# Tuning a minibinder against a polysialic acid O-acetyltransferase

An exposed β-strand offers a binder backbone hydrogen bonds, but forming them means displacing water and accommodating the side chains nearby. At this site on the polysialic acid O-acetyltransferase of *Flavobacterium bizetiae*, those side chains are a mixture of hydrophobic, small polar and charged groups, all of which a 90-residue minibinder must meet at once.

Target sequence: MLSSGIRILTGDSHSIIDLNSETRINYASNVKIGSHVWIGLDSLILKGVEIGKDSIVGSKSILTKKYGSNVIIAGSPAKIIKENITWDRERTYI

Starting binder: QHARVDVSPGRVTITVRSLTLTIDIEDDSAAIDVNNDDPERPYEIDMRFRRVGDGRRIEVTIPIYDVRASPSGDRRFIETVTVVVTVRIQ

Here is the predicted structure of the unmutated complex.
Amino acid sequence: MLSSGIRILTGDSHSIIDLNSETRINYASNVKIGSHVWIGLDSLILKGVEIGKDSIVGSKSILTKKYGSNVIIAGSPAKIIKENITWDRERTYI
Amino acid sequence: QHARVDVSPGRVTITVRSLTLTIDIEDDSAAIDVNNDDPERPYEIDMRFRRVGDGRRIEVTIPIYDVRASPSGDRRFIETVTVVVTVRIQ
Repeated sequence: MLSSGIRILTGDSHSIIDLNSETRINYASNVKIGSHVWIGLDSLILKGVEIGKDSIVGSKSILTKKYGSNVIIAGSPAKIIKENITWDRERTYI
Repeated sequence: QHARVDVSPGRVTITVRSLTLTIDIEDDSAAIDVNNDDPERPYEIDMRFRRVGDGRRIEVTIPIYDVRASPSGDRRFIETVTVVVTVRIQ
């Protein structure tokens, strides 16, 4: 389920330079969102993020990592706050 | 360089050279895969989702940038792809 205000960014418009190595460290990365993922309103998904199937993203979350399946993800920066879950749209009608 | 948009039942695929974007529609959700086959020549996107009309449609707006094509090192805007996906909300 996809809410409004969701944004997926696969890169940054400017370079971040490591002063020791003098090389750019903020290159673009892929994004993968599995099936049956519920993404809450106004959440931001950044480069390199993966979300496994059946997971839930809380509203106004900023995702920066690779997350597994069947988890609840929330916060800014977002973290796994519960595991071994799924969700069922049908219960929304009760 | 122009994005190639392929639409089939339940799938939208957008291709710009090494960038492949797949949106697979399953029931009221969409699986999304953004993949650069060549990480040394990545394309960047700034994908945005908006529910439109009566909430049964999702407008997906996808500005695409080439970060390696500019002589100055600035990213270059290529084009914006806009697709509307019908979602059953039951």

All structures and binding outcomes here are computational predictions, and none has been measured.

In the starting model, binder strand 4 pairs with the target backbone at Val31 and Ile33, while strand 5 runs along target Gly5 to Thr10. Each round mutates the running best binder and is compared with it.

## Round 1: P42D

With P42D, the binder is predicted to bind more tightly. Pro42, in strand 5, only grazes target Ala28, whereas aspartate rests against target Gly11 and forms a salt bridge with target Arg24. The pose shifts, and binder Tyr43 gains backbone hydrogen bonds to target Thr10, although binder Asp28 loses its salt bridge to target Arg89. Both the new charge pair and the removal of a proline from a strand plausibly help. This variant becomes the running best.

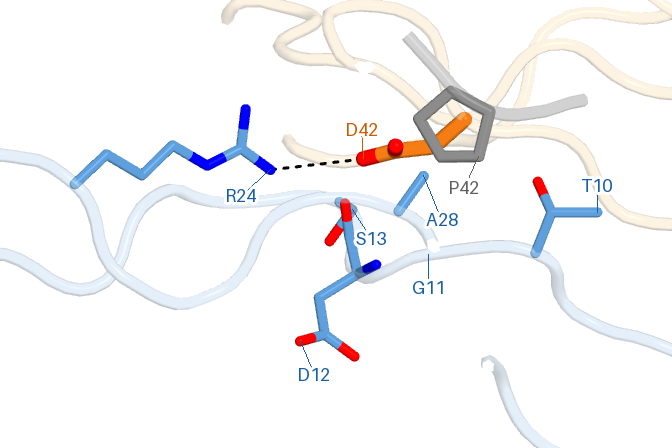
P42D near target Gly11, Arg24 and Ala28, with the old binder laid onto the new pose, the old side chain gray, the new one orange and target residues blue. The close-ups each come from a single predicted structure, whose polar contacts are dashed; the text follows the consensus of the predictions, so the two can differ.

## Round 2: A31F and R68E

Predicted binding is greatly reduced by A31F with R68E, and both are discarded. Binder Ala31 sits against target Ser35, and binder Arg68 lies near the like-charged target Arg24. The variant cannot be placed reliably, so its contacts are unknown. Phenylalanine may be too bulky for the space alanine occupies, but the charge reversal could also contribute.

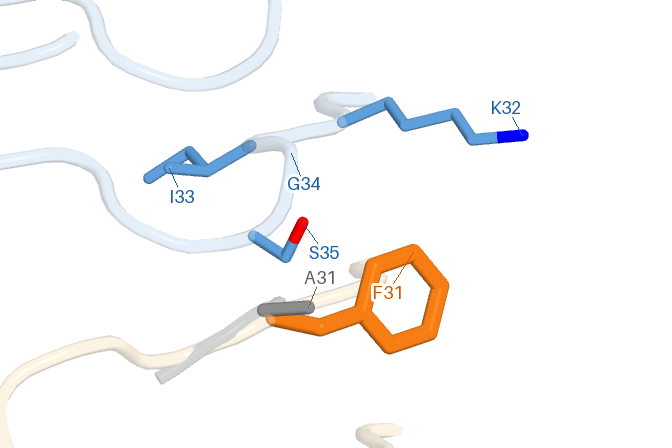
A31F laid onto the earlier pose, beside target Lys32 to Ser35.

## Round 3: D27R and D46R

Together, D27R and D46R leave predicted binding essentially unchanged. Binder loop position 27 trades one like-charged neighbor, target Glu90, for another, target Arg89. In strand 5, Arg46 touches target Arg7 as aspartate did, now bringing positive charges together. A restored salt bridge from binder Asp28 to target Arg89 may offset this. Neither mutation is kept.

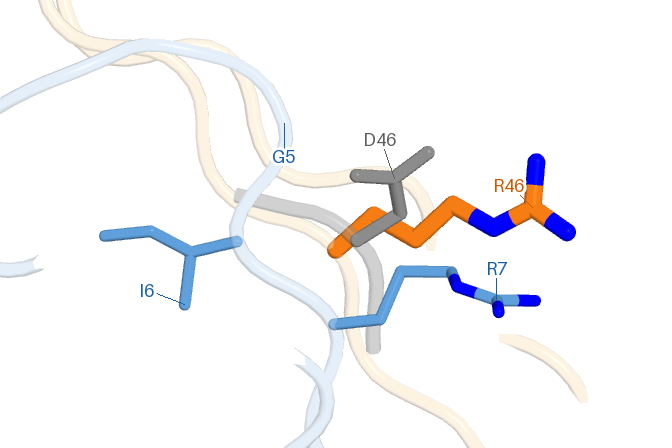
D46R beside target Gly5, Ile6 and Arg7.

## Round 4: V34F and F49Q

The variant carrying V34F and F49Q is predicted to bind more weakly and is dropped. In strand 4, Phe34 retains valine's contacts with target Ile8 and Val31 without finding new partners. In strand 5, Phe49 covers target Leu2 and Ile6, but glutamine reaches only Leu2. A polar amide on this hydrophobic patch is a likely cost, though crowding by Phe34 might explain why binder Ile32 also loses its packing against target Ile33.

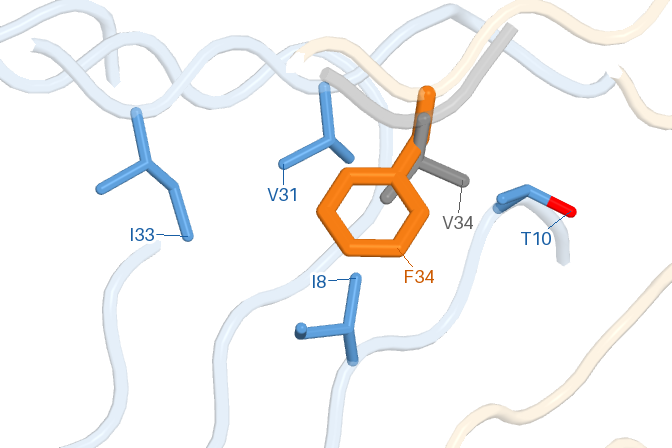
V34F among target Ile8, Thr10, Val31 and Ile33.

## Round 5: D33H and N36L

Combining D33H and N36L in strand 4 is predicted to be advantageous. Asn36 offers only a backbone hydrogen bond to target Asn30; leucine keeps it and nestles against target Thr10, Ala28 and Ser29. Even a fairly polar loop has methyl groups that a hydrophobic side chain can cover. Binder His33 also leans on target Lys32, which aspartate hardly reached, so this round cannot divide the credit. Both mutations enter the running best.

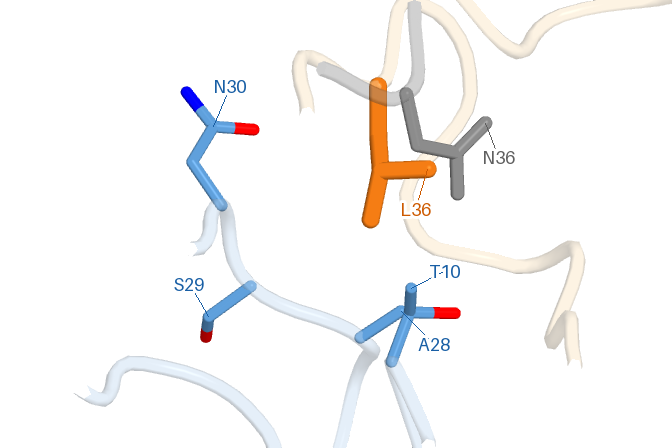
N36L with target Thr10, Ala28, Ser29 and Asn30.

## Round 6: A31I and E44N

A31I with E44N is predicted to be severely damaging, and the running best stands. Beforehand, binder Ala31 lies against target Gly34 and Ser35, and binder Glu44 against target Arg7 and Leu9; afterward, no dependable arrangement emerges. As in round 2, a larger residue at position 31 accompanies the collapse, suggesting limited room, although neither round tests it alone.

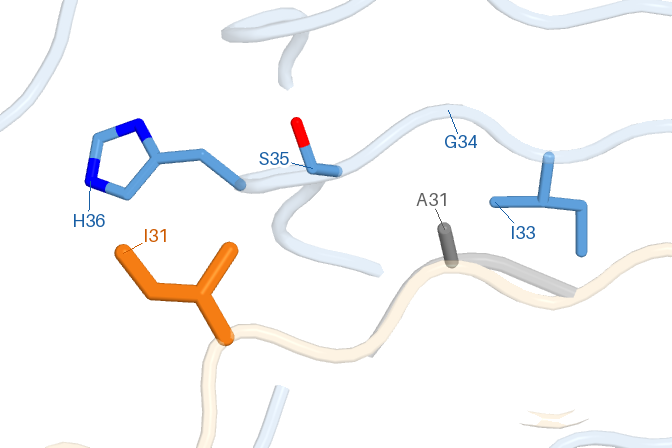
A31I laid onto the earlier pose, beside target Ile33 to His36.

## Round 7: H33Y and G73N

Predicted binding holds steady with H33Y and G73N. Binder Tyr33 lies along target Lys32 much as histidine does, so the rings appear interchangeable. In a binder loop, Asn73 just brushes target Ser13, where glycine had no lasting contact. The pair is not carried forward.

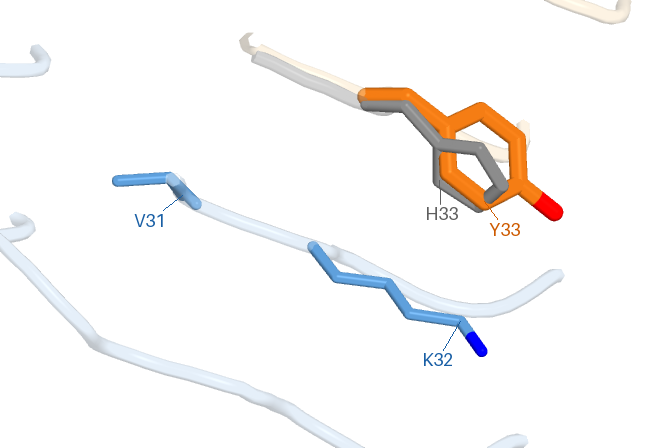
H33Y next to target Val31 and Lys32.

## Round 8: R41Y and G73A

The loop mutations R41Y and G73A are predicted to be tolerated, without gain, and are set aside. Either side chain at binder position 41 only skims target Thr10 and Ala28, and Ala73, like glycine, finds no steady partner. An aromatic ring presumably adds little without a surface to cover.

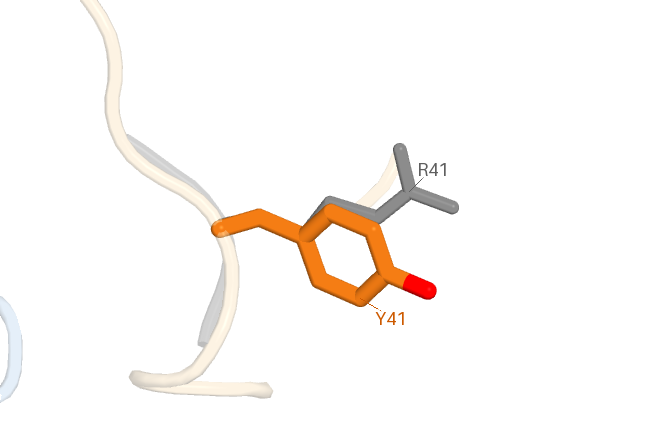
R41Y, with no target residue close enough to be drawn.

## Round 9: D27R

On its own, D27R makes no appreciable difference to predicted binding. Aspartate and arginine both have only glancing contact with target Leu2, which may explain why this loop position accepts either charge. Neighboring binder Asp28 gains a backbone hydrogen bond with target Met1, but the running best keeps Asp27.

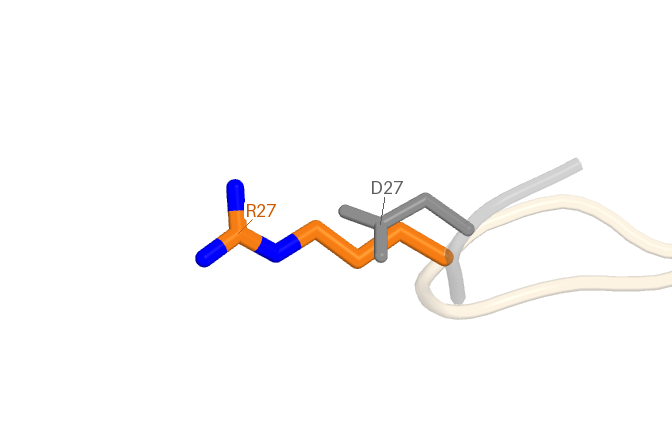
D27R, with no target residue near enough to appear.

## Round 10: E40V and D42H

Predicted binding is reduced when E40V and D42H are combined, so neither is retained. Binder Val40 preserves glutamate's contact with target Tyr27. Binder His42 touches target Gly11 and Ala28 but gives up the salt bridge to target Arg24. That lost charge pair is the likelier cause, consistent with round 1, although an effect of Val40 cannot be excluded.

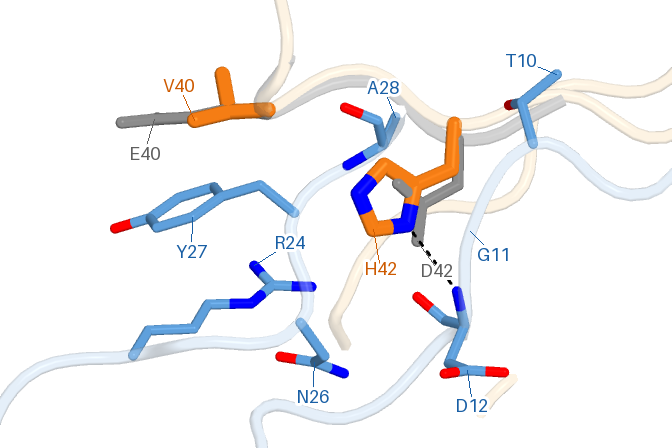
D42H and E40V near target Gly11, Arg24, Tyr27 and Ala28.

## Round 11: D28N and P39G

With D28N and P39G, the binder is predicted to bind more weakly. Binder Asp28 rests against target Arg89, whereas neutral asparagine merely grazes target Met1 and Leu2. Binder Gly39 keeps the backbone hydrogen bond with target Ala28 but loses proline's contact with target Tyr27. Lost charge attraction, lost ring packing or a floppier loop could each be responsible. Both mutations are rejected.

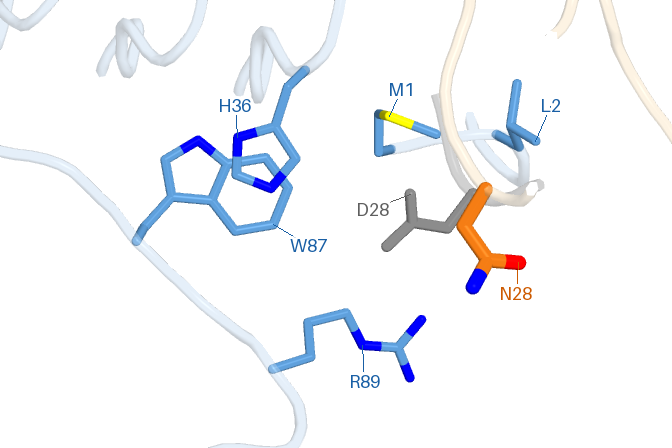
D28N with target Met1, Leu2, His36, Trp87 and Arg89.

## Round 12: H33D and R68P

Predicted binding is improved by the reversion H33D together with R68P, giving a new running best. Local contacts do not explain this: binder Asp33 largely lets go of target Lys32, and Pro68, like the arginine it replaces, scarcely meets target Ser13. Elsewhere, binder Asp27 and Glu44 gain salt bridges to target Arg89 and Arg7, respectively. A more negative binder may suit these arginines, or proline may steady its loop.

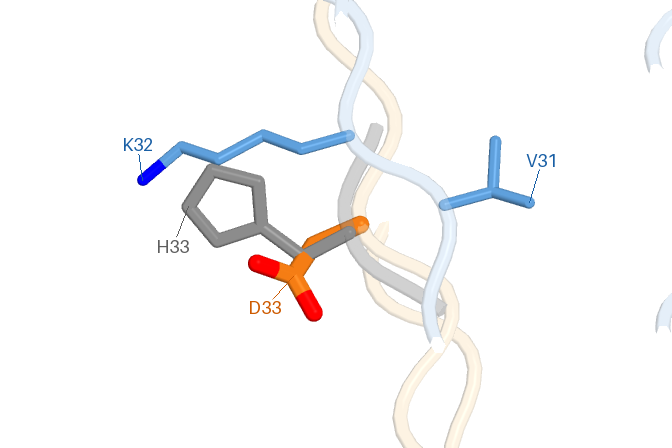
H33D beside target Val31 and Lys32.

## Round 13: L36N

The reversion L36N is predicted to be damaging. Asparagine maintains the backbone hydrogen bond to target Asn30 but surrenders leucine's packing against target Thr10, Ala28 and Ser29. This single mutation isolates what round 5 could not: Leu36 itself contributes, probably by covering that patch. It stays in the running best.

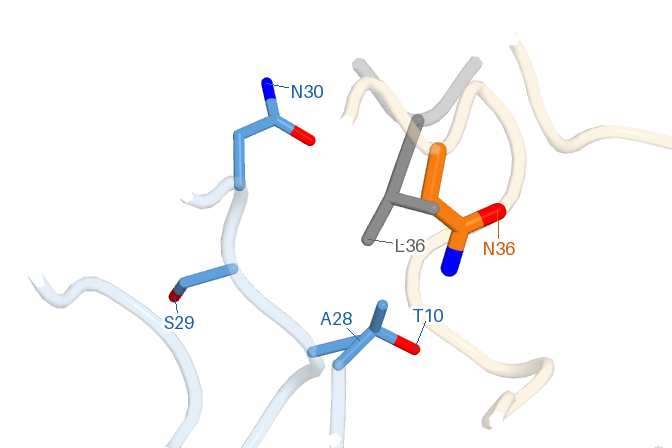
L36N with target Thr10, Ala28, Ser29 and Asn30.

## Round 14: D46Q and R48H

D46Q and R48H, both in strand 5, leave predicted binding about the same. Gln46 makes fuller contact with target Arg7 than aspartate does, and His48 stays against target Ser4 while adding a hydrogen bond to the backbone of target Gly5. New polar contacts may only repay the cost of displacing water. Neither mutation is adopted.

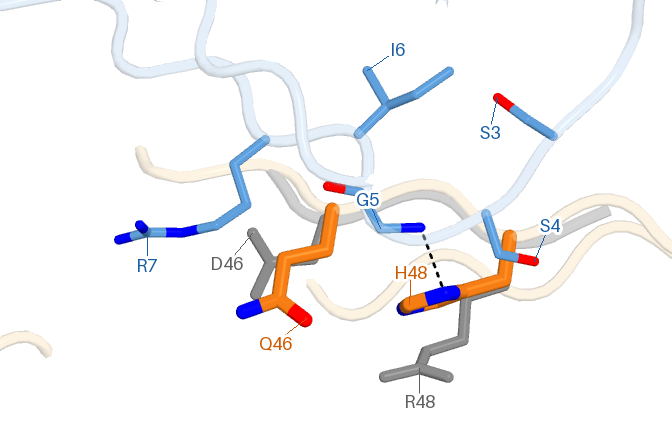
R48H and D46Q along target Ser3 to Arg7.

## Round 15: I45P

I45P is predicted to be tolerated, with no clear benefit. Proline often disrupts strands because it lacks a backbone NH, yet here the hydrogen bond with target Ile8 survives, presumably through the binder's carbonyl, and the ring adds contact with that same residue. The running best retains Ile45.

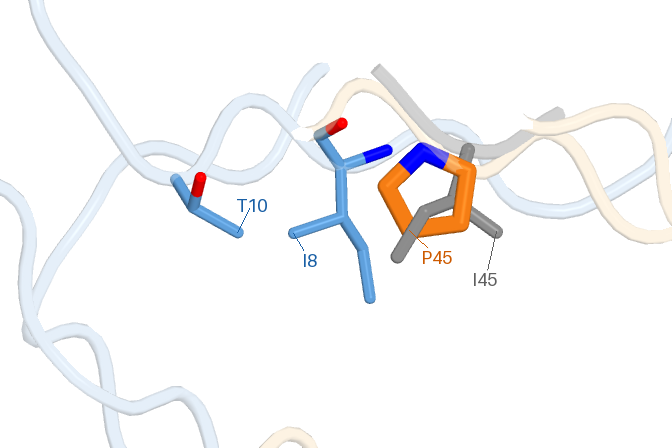
I45P next to target Ile8 and Thr10.

## Round 16: F49L and G73V

Weaker binding is predicted for F49L with G73V, and the pair is dropped. Binder Phe49 lies against target Leu2 and Ile6, which the smaller leucine hardly reaches. Binder Val73 loses glycine's faint contacts with target Ser13 and His14. Since other substitutions at 73 appeared harmless, position 49 is the stronger suspect, suggesting that its size matters as well as its hydrophobicity.

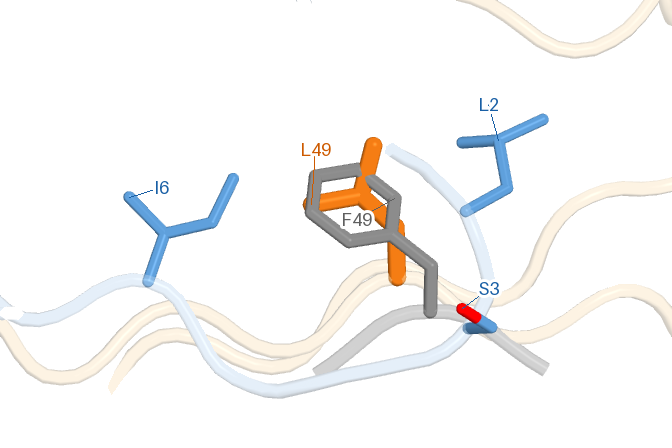
F49L near target Leu2, Ser3 and Ile6.

## Round 17: E44M

Predicted binding is effectively unchanged by E44M, which is not kept. In strand 5, glutamate forms a salt bridge with target Arg7 and touches target Leu9; methionine lies against both. Packing by a long neutral side chain apparently compensates for the lost charge pair.

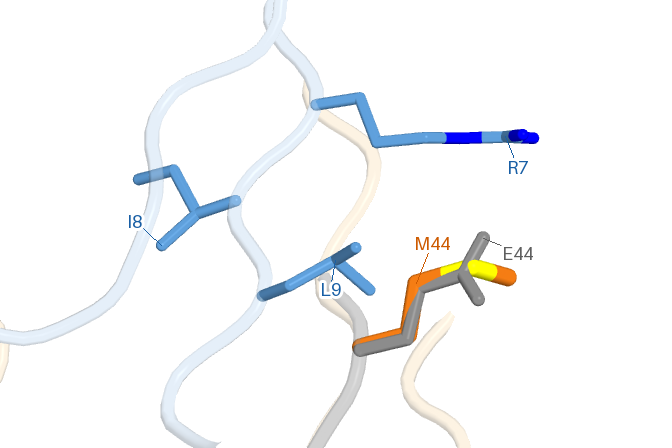
E44M beside target Arg7, Ile8 and Leu9.

## Round 18: S29E and Y43V

The variant with S29E and Y43V is predicted to bind far more weakly and is discarded. Binder Ser29 touches target His36 and hydrogen-bonds to its backbone, while glutamate only skims target Arg89. Binder Val43 loses the backbone hydrogen bonds that tyrosine made with target Thr10. The binder adopts a different pose, so either mutation could have unseated both strands.

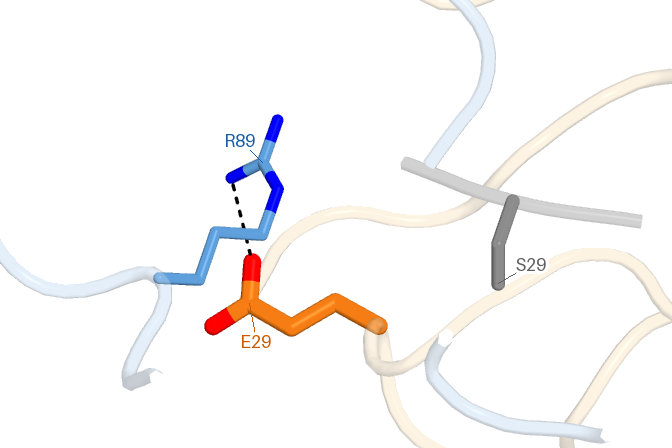
S29E near target Arg89, with the old binder laid onto the new pose.

## The resulting design

The overall best comes from round 12 and is predicted to bind far more tightly than the start. It carries N36L, P42D and R68P, with position 33 back to aspartate.

Final binder: QHARVDVSPGRVTITVRSLTLTIDIEDDSAAIDVNLDDPERDYEIDMRFRRVGDGRRIEVTIPIYDVPASPSGDRRFIETVTVVVTVRIQ

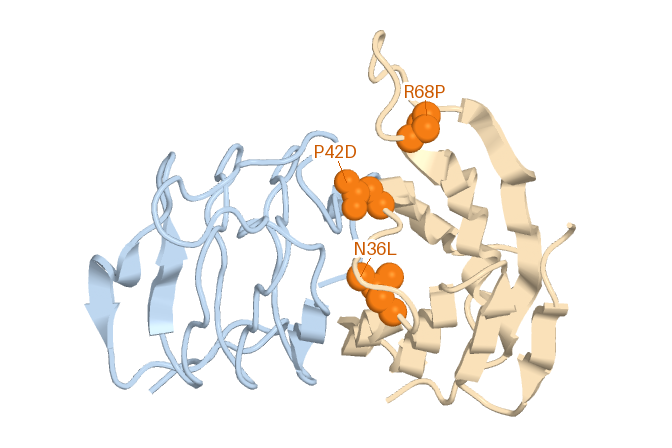
The whole final complex, with the target pale blue, the binder pale orange and side chains that differ from the start as orange spheres.

## What this target wants

The predictions favor backbone pairing along two binder strands: Ile32 and Val34 with target Ile33 and Val31, and binder Tyr43, Ile45 and Met47 with target Thr10, Ile8 and Ile6. On that frame, the best-supported side chains are a hydrophobic leucine at 36, against target Thr10, Ala28 and Ser29, and an aspartate at 42, near target Gly11 and Arg24.

Paired mutations suggest, less firmly, keeping a large aromatic residue at binder position 49, small residues at 29 and 31, and binder Asp28, Pro39 and Tyr43. Binder Asp33 and Pro68 are favored as a pair. Positions 27, 41, 45, 46 and 48 accept the replacements tried, and 44 accepts methionine. The models argue against adding bulk at 31, shrinking 49 or making it polar, removing the acid at 42, and disturbing the backbone pairing.